Designing a minibinder against a Methanobacteriaceae aldo/keto reductase

The target is an aldo/keto reductase from Methanobacteriaceae, with this sequence: MKKLGFGLMRLPLFDEGDYSSVNQDLVNQMVDLFMDNGFNYFDTGYVYLGGNSEKSFRKAVVERYSRDSYVIADKLPLFDFEDVGQMQVIFDKQLERCGVDYFDYYLLHNVSTMNSANFIKLIPLNLLGI

The starting binder is: QVLEEIRIDFSPEEMRMFLLMLRVMSEGTGISIEELLKMPGVFALFDNDGNPVDLERGIAVITAEDEEDNIVTVTIDPPN

All structures and binding effects described here are predicted by computation, and none has been measured.

What does F10M/E14Y/F46Y do to the starting binder? The modelled interaction gets much weaker. Originally, binder F10 lies against target K3 and L4, helix residue E14 touches target K2 and F39 and hydrogen bonds to the K3 backbone, and loop residue F46 contacts target M1, K3 and Y41. The mutant cannot be placed reliably on the target, so no single mutation can be blamed. The starting design remains the baseline.

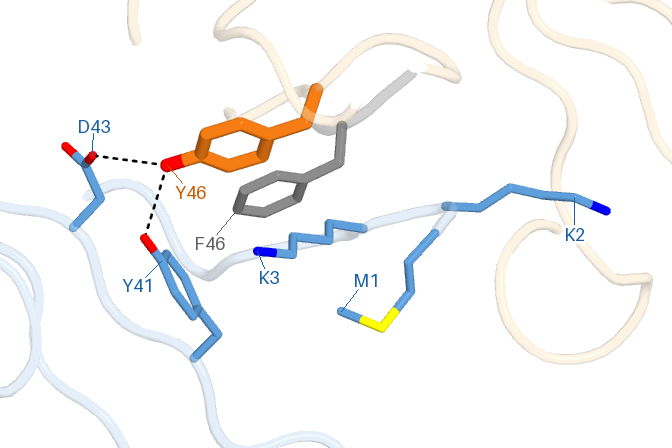
F46Y near target M1, K2, K3, Y41 and D43, with the old side chain gray, the new one orange and target residues blue. Here and below, any dashes link polar atoms that lie close in one sampled model; the text counts only contacts that most of the models share.

How does M39N/V42F/D69N fare? The predicted effect is positive, and this becomes the baseline. All three are loop positions. N39 keeps methionine's contact with target R10 and adds a backbone hydrogen bond to it, while F42 retains valine's R10 contact and backbone bond to target G7. Position 69 stays off the interface. Binder G41 gains a backbone bond to R10, although P40 loses its own and M21 leaves target M30 and L33. A better fit around R10 could explain the gain, but the credit is shared.

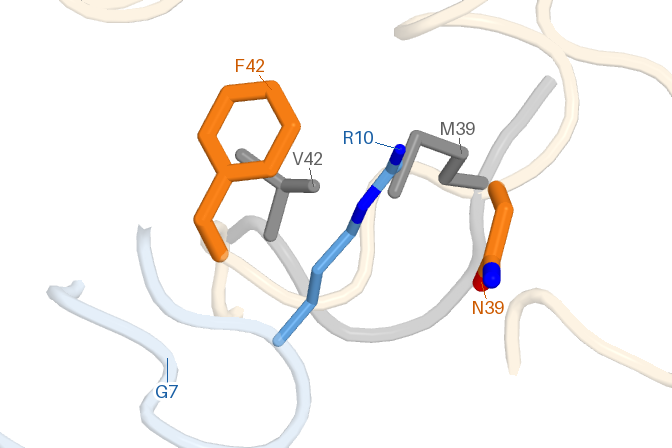
V42F and M39N with target G7 and R10.

What happens with I8F/F43H/F46M? The modelled interaction weakens, and the mutant is dropped. In the binder's first strand, F8 only grazes target K3, where isoleucine sat snugly. In the second, H43 still meets target L4, but offers that greasy residue a more polar ring. M46 keeps the backbone bond to K3 and contacts with target M1 and Y41, trading side-chain contact with K3 for Y105. Looser packing around K3 may be the cost.

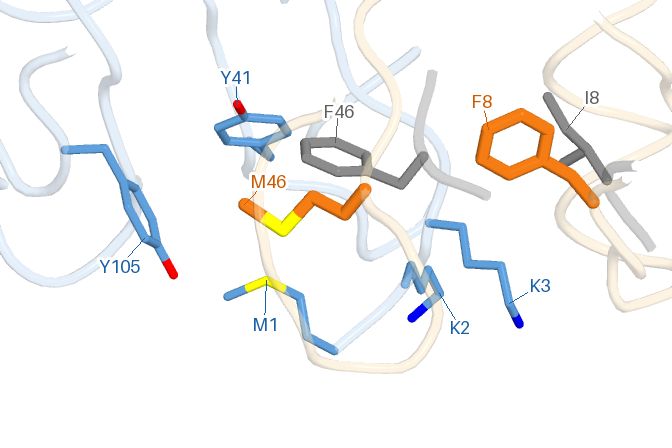
F46M and I8F with target M1, K2, K3, Y41 and Y105.

Does M15F, in the binder's first helix, make a difference? It strengthens the modelled interaction and joins the baseline. Neither methionine nor phenylalanine makes lasting contact with the target, so the contacts don't explain the gain. The ring might help support the binder's own fold.

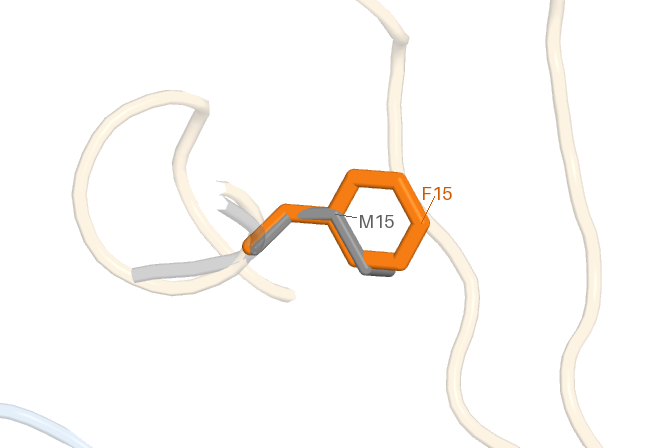
M15F, with no target residue close enough to draw.

What about V24L/P52Q? The predicted effect is neutral, and the baseline stays. In the first helix, V24 only brushes target L26, M30 and L33, whereas the longer leucine settles against L26, Q29 and M30. Loop residue P52 makes no lasting contact, but glutamine's amide hydrogen bonds to target D43. Added contacts evidently need not improve a prediction.

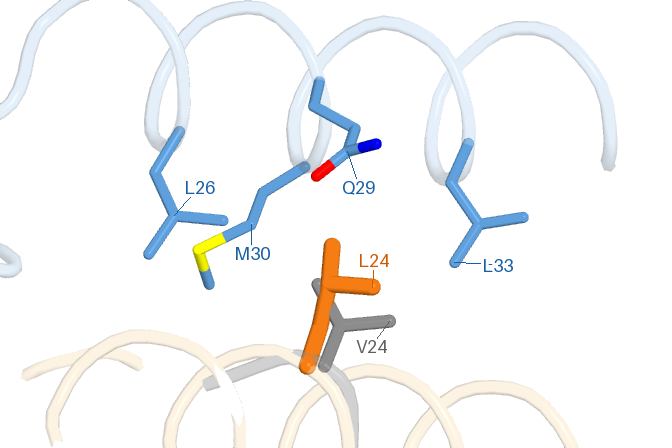
V24L with target L26, Q29, M30 and L33.

Where does E14V/L45R/E56R lead? To a much weaker modelled interaction, so it is discarded. V14 touches target K2, L4 and F39, but cannot make glutamate's hydrogen bond to the K3 backbone. Strand position 45 has only glancing contact before and after, while loop position 56 exchanges a hydrogen bond to target N118 for contact with M9. Binder F42 also loses target R10. Removing negative charge and adding arginine near target K2 and K3 plausibly hurts.

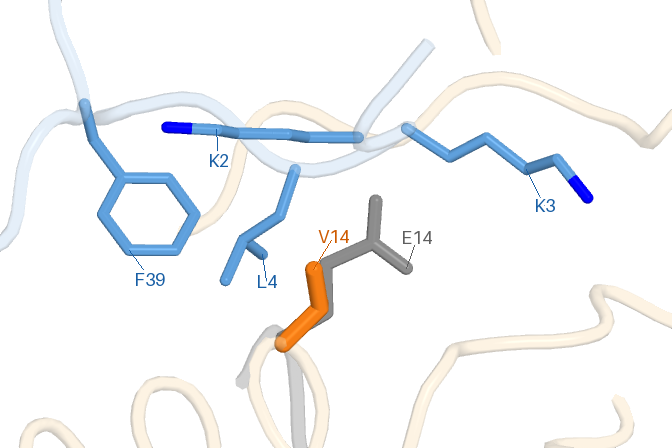
E14V with target K2, K3, L4 and F39.

Does T73V matter? The modelled interaction is essentially unchanged, and threonine stays. This position in the binder's fourth strand makes no lasting target contact with either of these similarly shaped side chains.

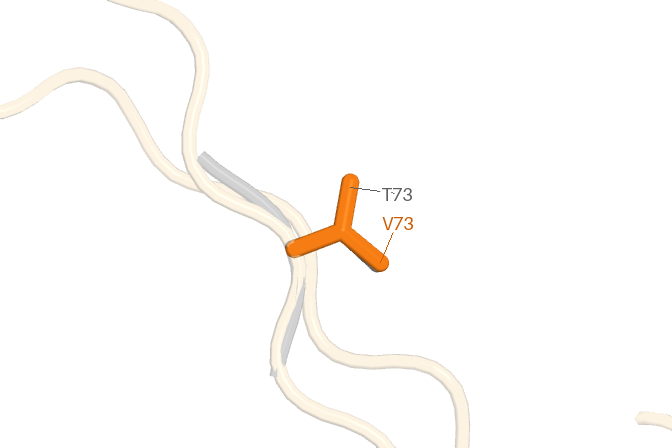
T73V, with no target residue near enough to show.

What comes of M25D/I31R? The predicted effect is negligible, and neither mutation is kept. Binder M25 reaches from the first helix to target L11, P12 and M30, while the short, charged aspartate retains only M30. In the following loop, I31 skims target R10 and E16, and arginine forms a salt bridge with E16. That charge pair may offset the lost hydrophobic packing.

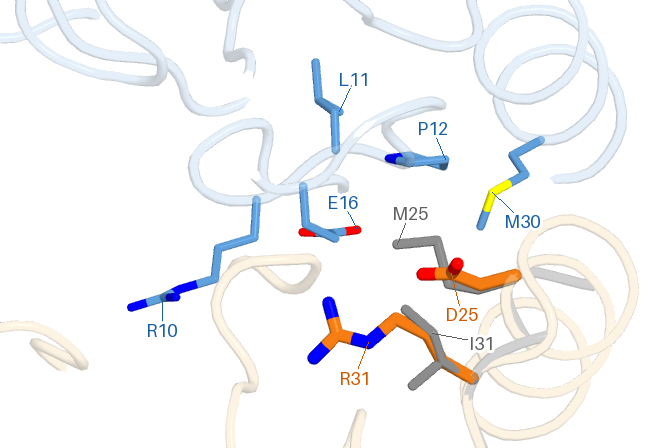
M25D and I31R with target R10, L11, P12, E16 and M30.

How does the charge reversal R16E turn out? Its predicted effect is negative, so arginine stays. Neither residue at this helix position holds a steady contact with the target. Elsewhere, binder F10 loses target L4 and binder L45 picks it up, but these shifts give no clear explanation.

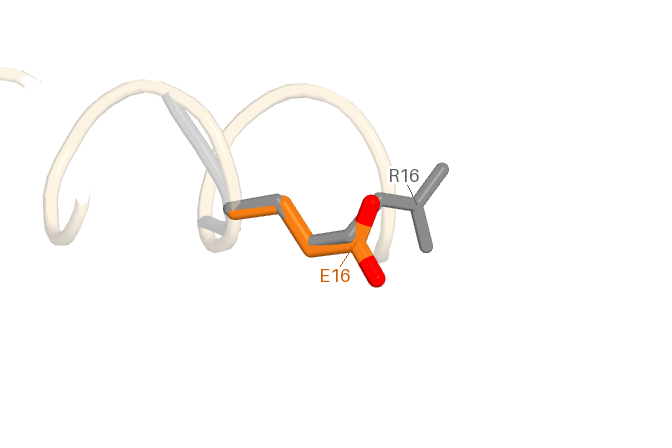
R16E, with no target residue within drawing range.

And F10K/E14K/F42D? The modelled interaction becomes far weaker, and the baseline is retained. No dependable bound arrangement emerges. The mutations remove the binder's aromatic contacts with target K3, L4 and R10, along with the glutamate that bonds to the K3 backbone. New lysines beside target K2 and K3 could also be repelled, though the individual costs are unknown.

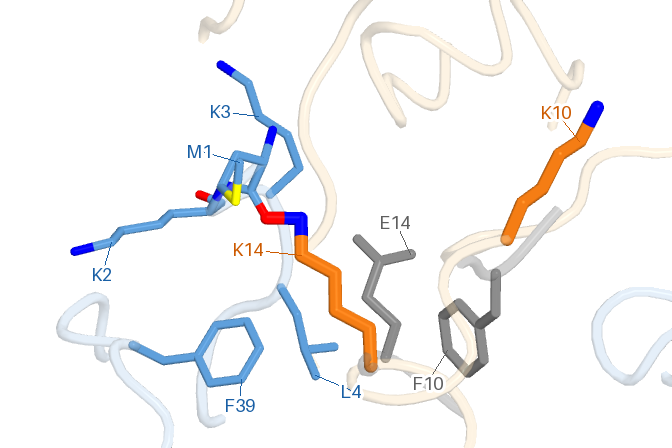
E14K and F10K with target M1, K2, K3, L4 and F39.

What does P52Q do alone? The modelled interaction holds level, and the mutation is not adopted. Glutamine again hydrogen bonds to target D43, which proline does not reach. Perhaps the bond only repays the cost of displacing water from these polar groups.

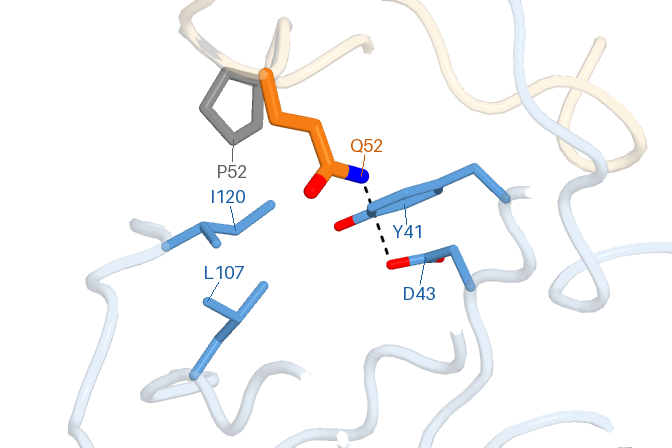
P52Q with target Y41, D43, L107 and I120.

What if the mutant is N39Q/P52Q? The predicted effect is positive, and both mutations enter the baseline. Q52 bonds to target D43 as before, while Q39 gives up asparagine's backbone bond to target R10 and retains only a light touch. Elsewhere in the binder, F42 gains contact with target L11, N48 hydrogen bonds to target K3, and E56 to target Y48. Since P52Q alone is neutral, N39Q seems to contribute, perhaps by letting the loop resettle, but it may need its partner.

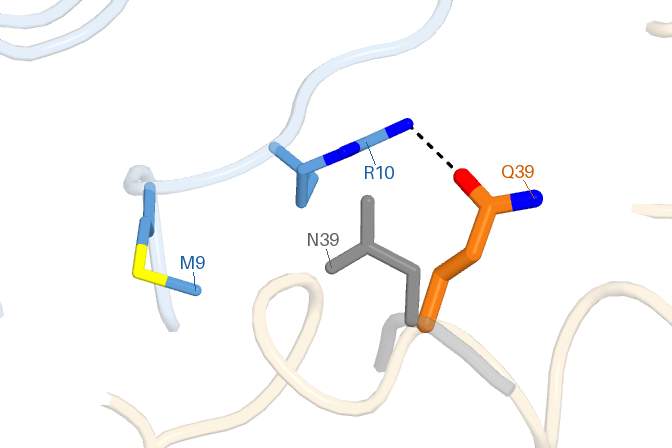
N39Q with target M9 and R10.

How does V24L/D77Y compare? The modelled interaction gets weaker, and the baseline stands. Leucine again fits more closely than valine against target L26, Q29 and M30, and strand position 77 stays off the interface. Binder E14 gains a salt bridge to target K3, but N48 loses its bond there and E56 loses packing against target Y48. Either mutation could be responsible, and neither mutant containing L24 improves the prediction.

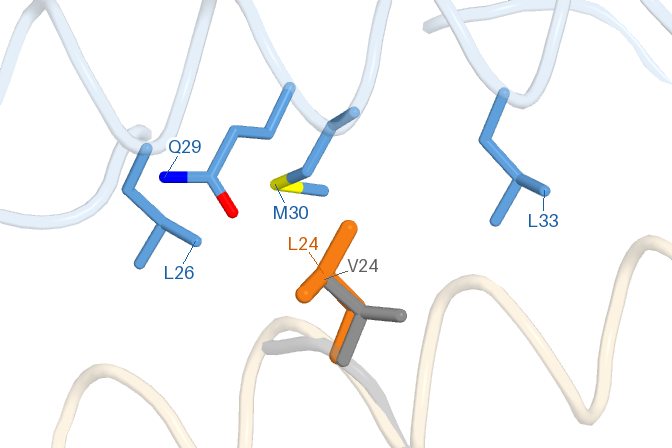
V24L beside target L26, Q29, M30 and L33.

Does P12S change anything? The predicted effect is about nil, and proline is kept. This binder position, early in the first helix, has no persistent target contact with either residue.

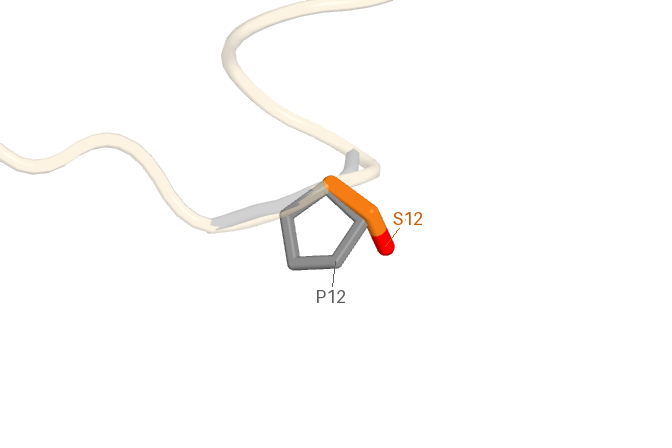
P12S, with no target residue close enough to appear.

What is the result of R16E/Q39N? The modelled interaction stays about the same, so the baseline does too. Position 16 remains off the interface. N39 restores the close contact and backbone bond with target R10, while binder F42 loses target L11 and N48 loses target K3, suggesting a trade between two loop arrangements. The earlier penalty from R16E is not apparent, so it may depend on context.

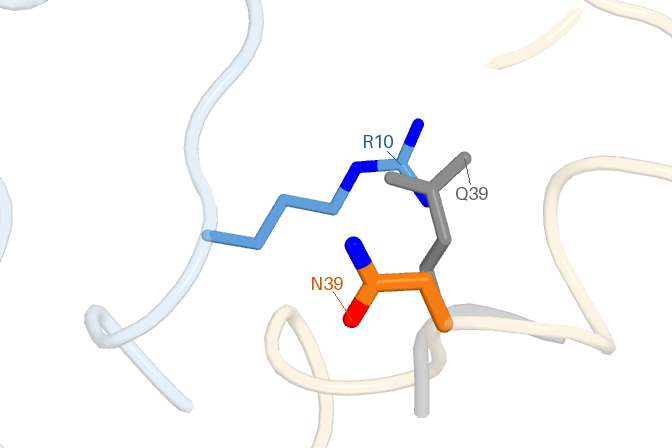
Q39N with target R10.

What happens with F10G/T29D/F43L? The predicted effect is strongly negative, and the mutant is set aside. Glycine loses the contacts of F10 with target K3 and L4, and L43 only skims L4, G5 and G7, where phenylalanine rested firmly on L4. Binder F18 loses L4 as well. In the helix, D29 keeps threonine's contact with target P12 and bonds to the L13 backbone, but brings negative charge near target E16. Both the uncovering of L4 and this repulsion are plausible causes.

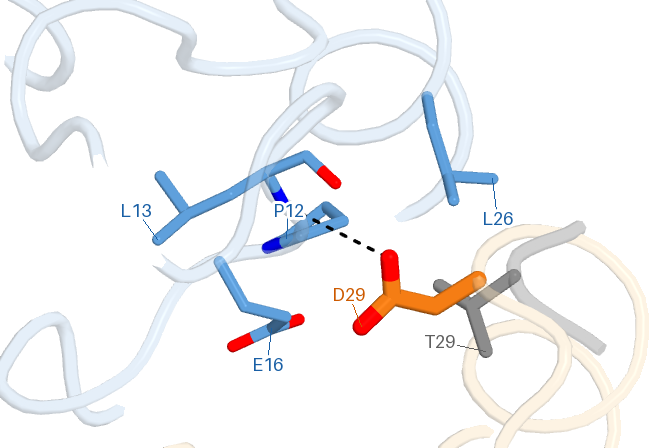
T29D with target P12, L13, E16 and L26.

The best design overall is the baseline reached with N39Q/P52Q. It carries M15F/M39Q/V42F/P52Q/D69N relative to the start, and its modelled interaction is much stronger, with a confidently predicted interface. Its sequence is: QVLEEIRIDFSPEEFRMFLLMLRVMSEGTGISIEELLKQPGFFALFDNDGNQVDLERGIAVITAEDEENNIVTVTIDPPN

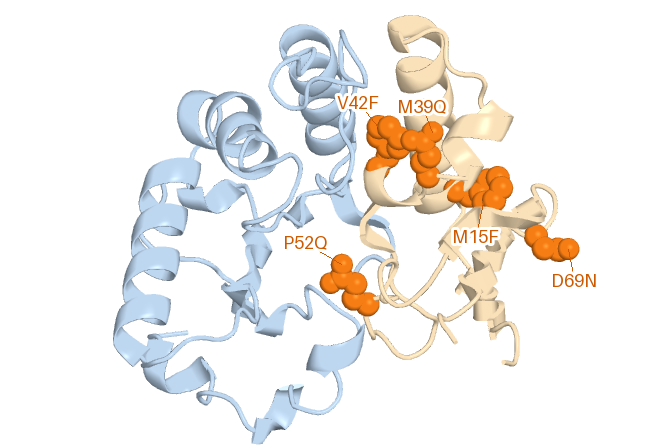
The final complex, with the target pale blue, the binder pale orange and side chains that differ from the start as orange spheres.

For this target, the predictions favor backbone pairing surrounded by hydrophobic side chains. Binder G41, F42, A44 and F46 make backbone hydrogen bonds along the target stretch from K3 to R10. Binder F10, M17, F18 and F43 cover target L4, while M17, L20 and M21 meet the patch formed by target F6, L33, F34 and F39. Phenylalanine at binder positions 10, 43 and 46 and glutamate at 14 look worth keeping, since every mutant replacing them fares worse, although none changes them singly.

Around that core, the predictions favor F42 against target R10 and L11, glutamine at both 39 and 52, and E56 hydrogen bonding to target Y48 and H109. They also favor F15, which makes no steady target contact. They suggest avoiding small or polar side chains over target L4, positive charge beside target K2 and K3, and possibly negative charge near target E16.